User: How can a helical minibinder grip a site where nonpolar side chains lie among charges and exposed backbone, spread over strands and loops? The target is an Hcp1 family type VI secretion system effector from Betaproteobacteria.

Target: MARSDMFLKLTGQRTGAIVGESNDKIFANQIDIADWSWGMTAPSTTSGQRSGRVALQELKLVKAVDKASTALMSVMNTNDVLSSVELTVRKSGGAGQSLVYFVLKLTGARVNSYDVSSTVGEDGSPVLMEHIGMSFKSITIDYTPQSATGGAVGTSSFTGTAGPEA

Starting binder: DYEERSYAQDLLIDVSFALIKAFNLSVKDKDKAGLSEKVEEQMQQFAEVLAKFKDGEISISELSAALEEILEKLKALLQ

A model of the two together, with the target as the first chain:
Amino acid sequence: MARSDMFLKLTGQRTGAIVGESNDKIFANQIDIADWSWGMTAPSTTSGQRSGRVALQELKLVKAVDKASTALMSVMNTNDVLSSVELTVRKSGGAGQSLVYFVLKLTGARVNSYDVSSTVGEDGSPVLMEHIGMSFKSITIDYTPQSATGGAVGTSSFTGTAGPEA
Amino acid sequence: DYEERSYAQDLLIDVSFALIKAFNLSVKDKDKAGLSEKVEEQMQQFAEVLAKFKDGEISISELSAALEEILEKLKALLQ
Repeated sequence: MARSDMFLKLTGQRTGAIVGESNDKIFANQIDIADWSWGMTAPSTTSGQRSGRVALQELKLVKAVDKASTALMSVMNTNDVLSSVELTVRKSGGAGQSLVYFVLKLTGARVNSYDVSSTVGEDGSPVLMEHIGMSFKSITIDYTPQSATGGAVGTSSFTGTAGPEA
Repeated sequence: DYEERSYAQDLLIDVSFALIKAFNLSVKDKDKAGLSEKVEEQMQQFAEVLAKFKDGEISISELSAALEEILEKLKALLQ
């Protein structure tokens, strides 16, 4: 199995830890993440003026089916809260240090979409992949610049809060 | 167990960020005496501790203790 560099740690408010199948020695039993995306948009007029509040998009995750999958289905089905969602991105390399340089955290998260489907794996066999969308009350992103020439020293951080729930 | 592993993982994240910050500082502020050597020492210690844990030579609690020590030294360098 290819070495993963992106890991997800989930804590359900009612259920506690939701563990996956990662074989990483450090991040064992977290959830291996194949792909993810997040974004935000600022509505504006044709003149470029801000016309409304920034919209924070849901976190979209792509992962293989693992033992966390049925727990995530259950959380969505009962509309439970994930008290903590933590996505960790590690710089993987042969000779260098394997350091975490990017962390995305959600609080008050809920699973709003779940899709599972088959795709073709590297050997031509079916692989079950799932796509998960999460809403949240808050998102925090921490990034540590990496520079051989001594760039910015501090951690870059962003915190966003979703609007009041209806 | 889960809580011990979670604590060690949080420490590893904190150490990773602190190491990168300390390295960047050591390159940018060459007038700070001995900083580059001290940062290199902590990078080496971090790599050794992780290797020992991956090889099963130390426990999760021993990993946490070592990471705590590295983090404290890095925080001192960053002051």

Reply: It has to cover nonpolar surface while offering partners to the polar groups it shields from water. All structures and binding effects here are computed, not measured. Each round makes replacements in the binder and compares the result with the reference, the best design so far.

User: What does Ser6Tyr/Asp10Pro do in the first helix?

Reply: Predicted affinity is far lower. In the reference, Ser6 hydrogen-bonds to target Lys9 and Asp10 forms a salt bridge with it. The variant cannot be placed reliably. Lost charge, added bulk and proline's disruption of the helix could all contribute.

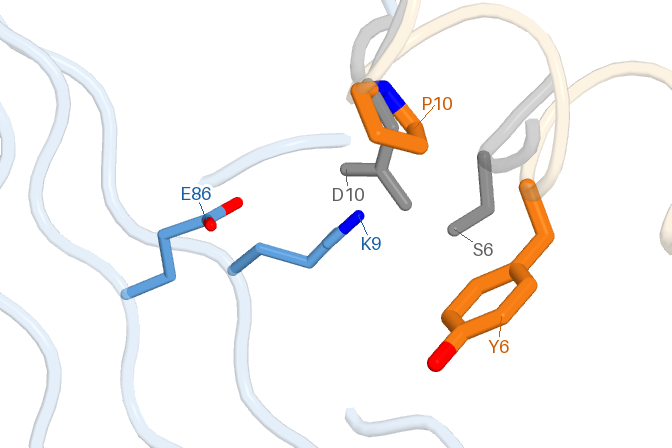
Ser6Tyr/Asp10Pro is overlaid on the reference pose near target Lys9 and Glu86, with old side chains gray, new ones orange and target residues blue. In every panel, a dashed line is a polar contact in that particular model; the text counts only contacts that most of the models share.

User: And Gln9Ser?

Reply: It is computed to be unfavorable. Binder Gln9 hydrogen-bonds to the target's Ile26 backbone and Gln30 while resting against its Phe27. Serine is probably too short to do this, though the variant's pose is uncertain.

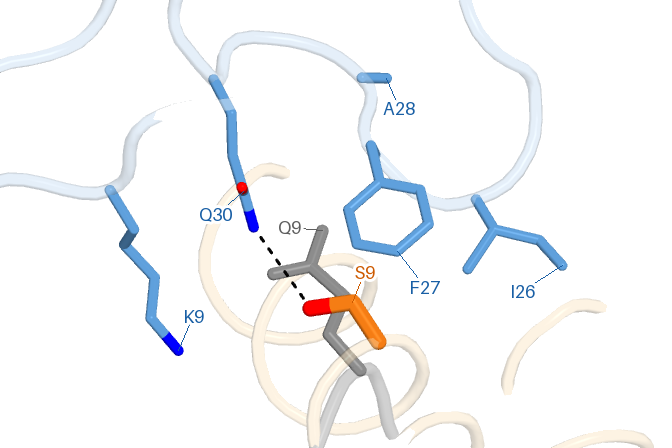
Gln9Ser is shown with target Ile26, Phe27 and Gln30.

User: What about Arg5Trp?

Reply: The design is far less likely to bind, by the model. Arg5 lies against target Ala28, and no dependable pose emerges with tryptophan. A rigid, bulky ring may fit poorly beside this loop.

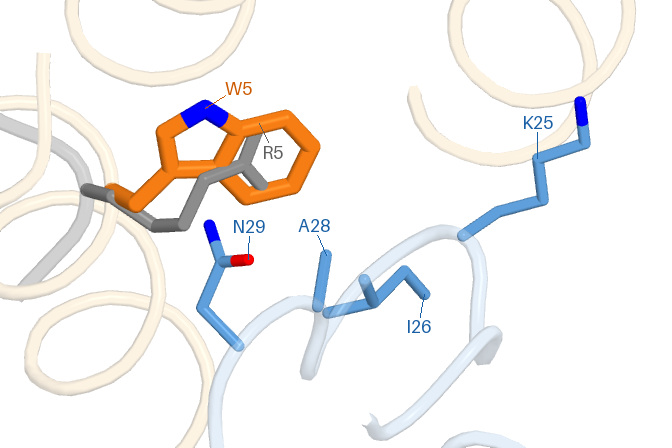
Arg5Trp is shown beside target Ala28 and Asn29.

User: Farther along that helix, Val27Glu?

Reply: Predicted affinity is higher, and this becomes the reference. Valine touches target Thr149 and Gly150, whereas glutamate makes no lasting contact. Elsewhere, binder Lys54 gains a hydrogen bond to target Ser98. The contacts offer no clear explanation, though glutamate generally suits an exposed helix better than valine.

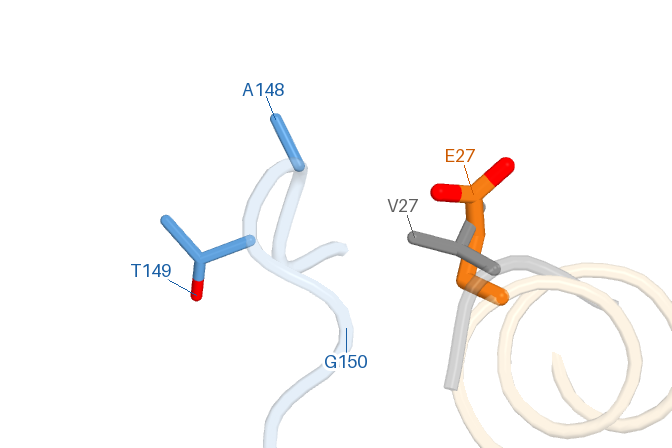
Val27Glu is shown with target Ala148, Thr149 and Gly150.

User: How does Leu50Phe/Phe53Tyr fare in the second helix?

Reply: The pair is computed to be strongly unfavorable. Both positions still touch target Ile26, and the tyrosine also reaches target Lys25. However, binder Lys54 loses its contacts with target Ile26 and Ser98, so the larger side chains may crowd it out.

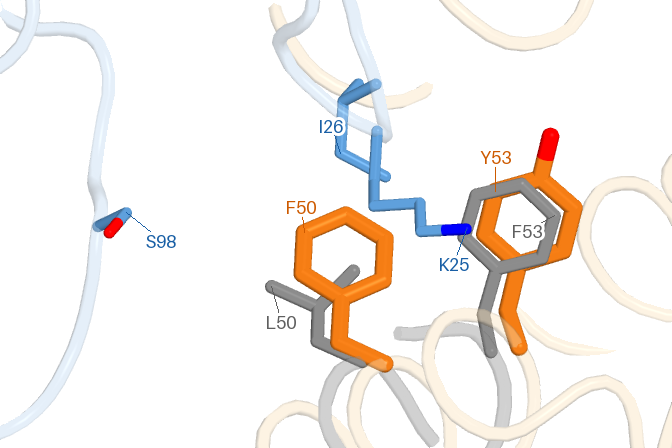
Leu50Phe/Phe53Tyr is shown with target Lys25, Ile26 and Ser98.

User: Back in the first helix, Ile20Gly?

Reply: Predicted affinity is much lower. Isoleucine nestles against target Leu99, Tyr101 and Thr144, while glycine only grazes the surface. Despite some new contacts elsewhere, binder Ile13 also loses target Thr88 and Val100. Glycine probably leaves a gap and loosens the helix.

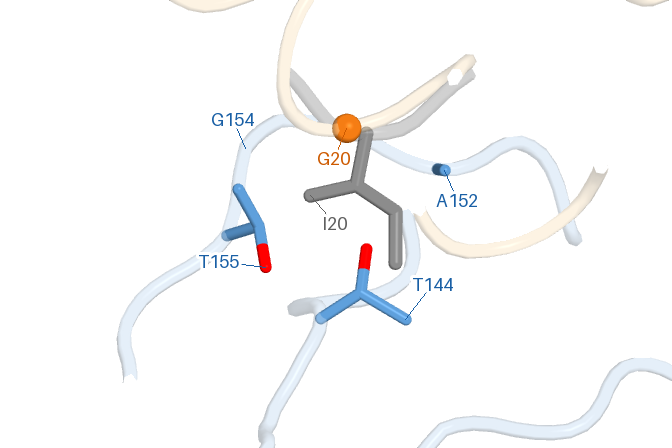
Ile20Gly is shown near target Thr144, Ala152 and Thr155, with the old binder overlaid on the new pose.

User: What happens with Phe17Tyr?

Reply: By the model, binding is far less likely. Phenylalanine contacts target Val100, Tyr101, Val103, Asp142, Thr144 and Thr155, and tyrosine keeps only Thr144. The patch apparently cannot accommodate the extra hydroxyl.

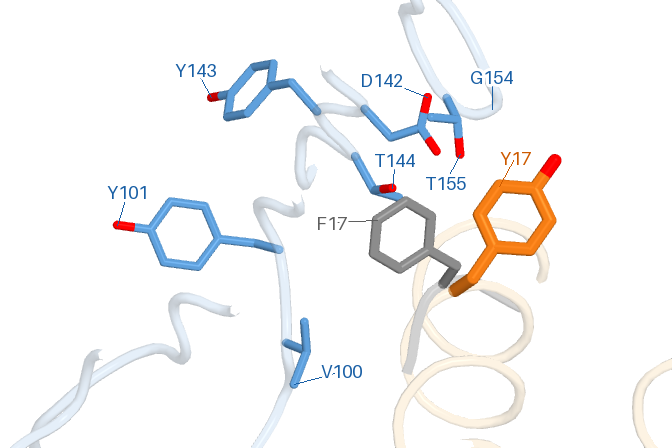
Phe17Tyr is shown with target Val100, Tyr101, Asp142 and Thr144.

User: And Arg5Val/Leu25Val?

Reply: Predicted affinity is about unchanged, so the reference stays. Binder position 5 gives up a hydrogen bond to the target's Lys25 backbone and now only brushes its Ala28. Position 25 loses a faint contact with target Val153. Neither original side chain seems essential, although opposing effects could cancel.

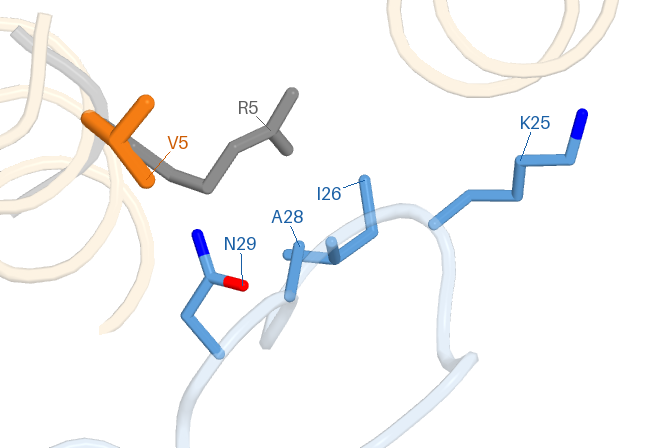
Arg5Val is shown near target Lys25 and Ala28.

User: What does Gln9Asn do?

Reply: It is computed to be very unfavorable. In this reference, glutamine hydrogen-bonds to target Gln30 and the backbone of target Ile26 and Ala28. Asparagine yields no trustworthy pose. It keeps the amide but is one carbon shorter, suggesting that reach matters.

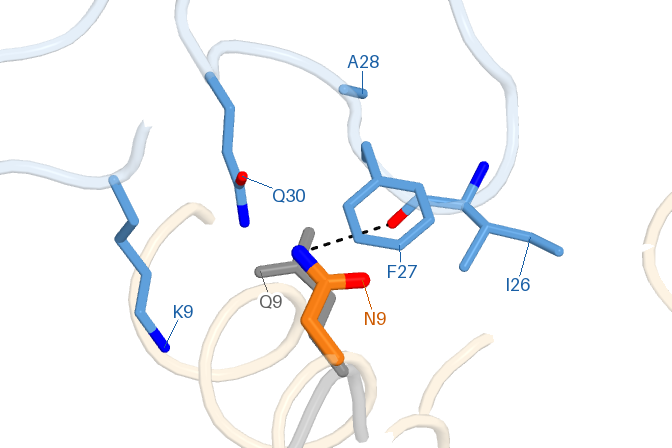
Gln9Asn is shown with target Ile26, Ala28 and Gln30.

User: How about Gln9Phe/Ser16Ile?

Reply: Predicted affinity falls steeply, and the pose is unresolved. Phenylalanine cannot supply glutamine's hydrogen bonds, and isoleucine lacks the hydroxyl that links binder Ser16 to the target's Val100 backbone. This round cannot separate the two effects.

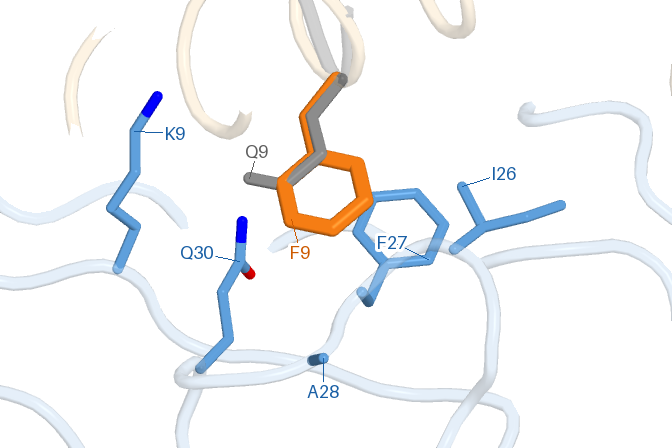
Gln9Phe is overlaid on the reference pose near target Ile26, Phe27 and Gln30.

User: And Gln9His?

Reply: The model makes this much less likely to bind. Histidine keeps target Phe27 and Gln30, touches target Lys9 and hydrogen-bonds to target Glu86, but misses the loop backbone. Binder Asp10 also loses its salt bridge. The new partners apparently do not make up for these losses.

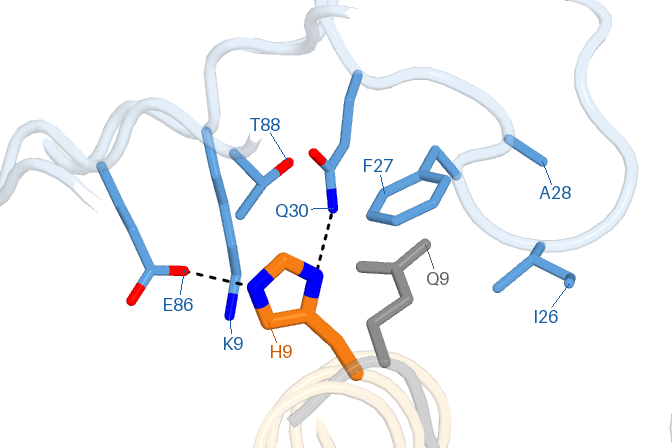
Gln9His is shown with target Lys9, Phe27, Gln30 and Glu86.

User: In the second helix, Lys54Trp?

Reply: Predicted affinity is far lower. Lysine lies along target Lys25 and Ile26 and hydrogen-bonds to target Ser98. Tryptophan engages only Lys25, adding a hydrogen bond through its own backbone. A flexible chain may span the two loops better.

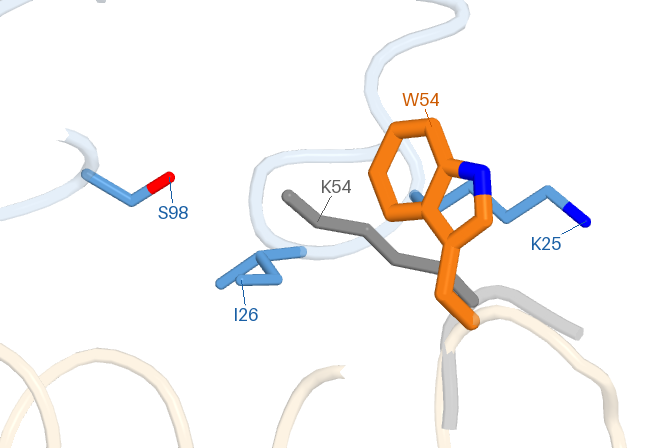
Lys54Trp is shown with target Lys25, Ile26 and Ser98.

User: What comes of Arg5Asn/Ile20Leu?

Reply: The pair is computed to be favorable and joins Val27Glu in the reference. Asparagine gives up arginine's contacts and just brushes target Asn29. Leucine keeps target Leu99, Tyr101 and Thr144 and adds Gln146. Nearby, binder Phe17 gains target Phe102, binder Phe23 gains target Gln146, and binder Asn24 hydrogen-bonds to the target's Ser147 backbone. Leucine may seat this stretch better, but neither replacement is tested alone.

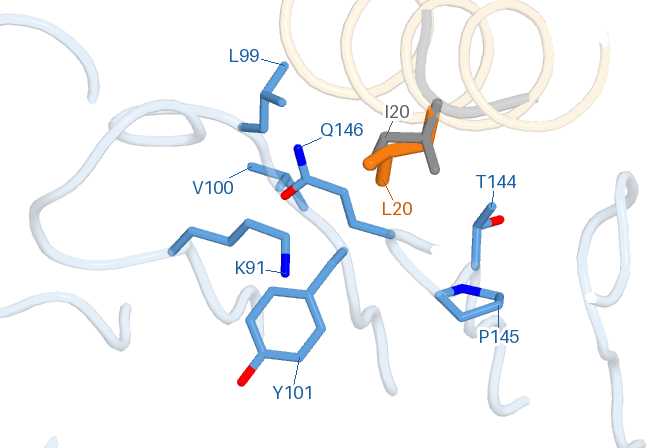
Ile20Leu is shown with target Leu99, Tyr101, Thr144 and Gln146.

User: And Phe17Gln/Lys28Gln?

Reply: Binding becomes far less likely, by the model. Gln17 only skims the strand surface that phenylalanine covers. Binder position 28 moves from target Val153 to Ala152, and binder Glu27 loses a contact it has in this reference with target Ala148. Lost aromatic packing is a plausible cause, though not isolated here.

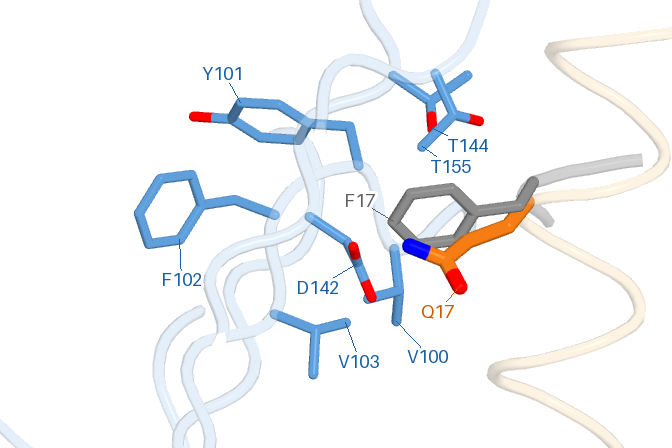
Phe17Gln is shown with target Val100, Val103, Asp142 and Thr144.

User: What about Gln9Glu?

Reply: Predicted affinity is much lower. Glutamate keeps target Phe27 and Gln30 and gains a salt bridge with target Lys9. Yet it cannot donate a hydrogen bond to the target's Ile26 backbone, and its charge sits near target Glu86. Those costs probably outweigh the gain.

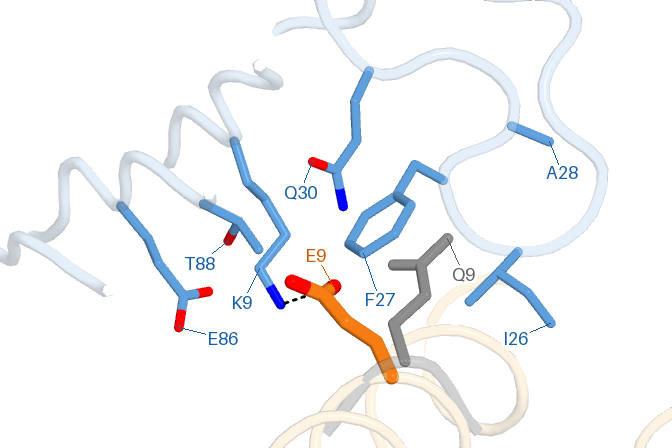
Gln9Glu is shown with target Lys9, Ile26, Gln30 and Glu86.

User: How does Leu19Pro fare?

Reply: It is computed to be highly unfavorable. Leucine's contact with target Leu99 disappears and the binder shifts. Binder Asn5 gains hydrogen bonds to the target backbone, but binder Gln9 loses its own, and binder Leu12 leaves target Ile26 and Phe27. Proline probably distorts the first helix.

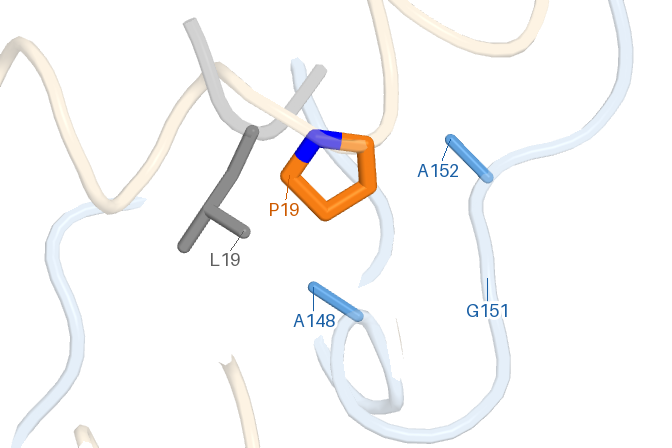
Leu19Pro is shown with target Ala148, Gly151 and Ala152, with the old binder overlaid on the new pose.

User: Which design is best overall, and what does this target want?

Reply: The best carries Arg5Asn/Ile20Leu/Val27Glu, with a confidently modelled interface and much higher predicted affinity than the start.

Final binder: DYEENSYAQDLLIDVSFALLKAFNLSEKDKDKAGLSEKVEEQMQQFAEVLAKFKDGEISISELSAALEEILEKLKALLQ

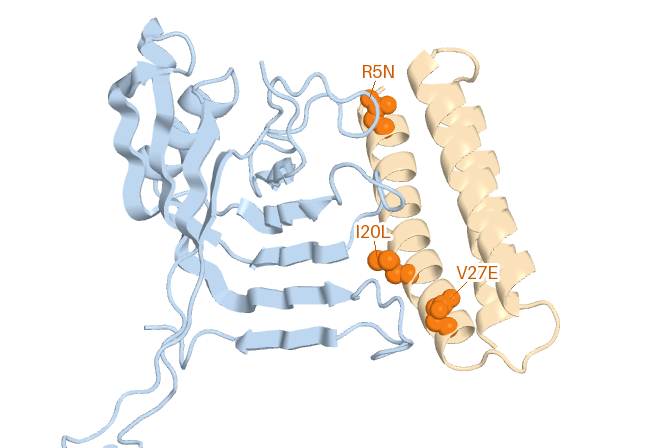
The final complex shows the target in pale blue and the binder in pale orange, with Arg5Asn/Ile20Leu/Val27Glu as orange spheres.

The predictions favor an unbroken first helix with Phe17 on the target's strands, supported by aliphatic side chains at 12, 13, 19 and 20. They favor glutamine at binder position 9, apparently for its reach and neutral, hydrogen-donating amide. Binder Ser6 and Asp10 pair with target Lys9, while binder Ser16 and Asn24 bond to target backbone, though their individual contributions are untested.

Binder position 27 suits glutamate, position 5 tolerates smaller residues, and the second helix does best keeping Leu50, Phe53 and Lys54. The predictions disfavor proline in the first helix, glycine at 20, added polarity at 17, negative charge at 9, and extra bulk against the target loop around Ile26.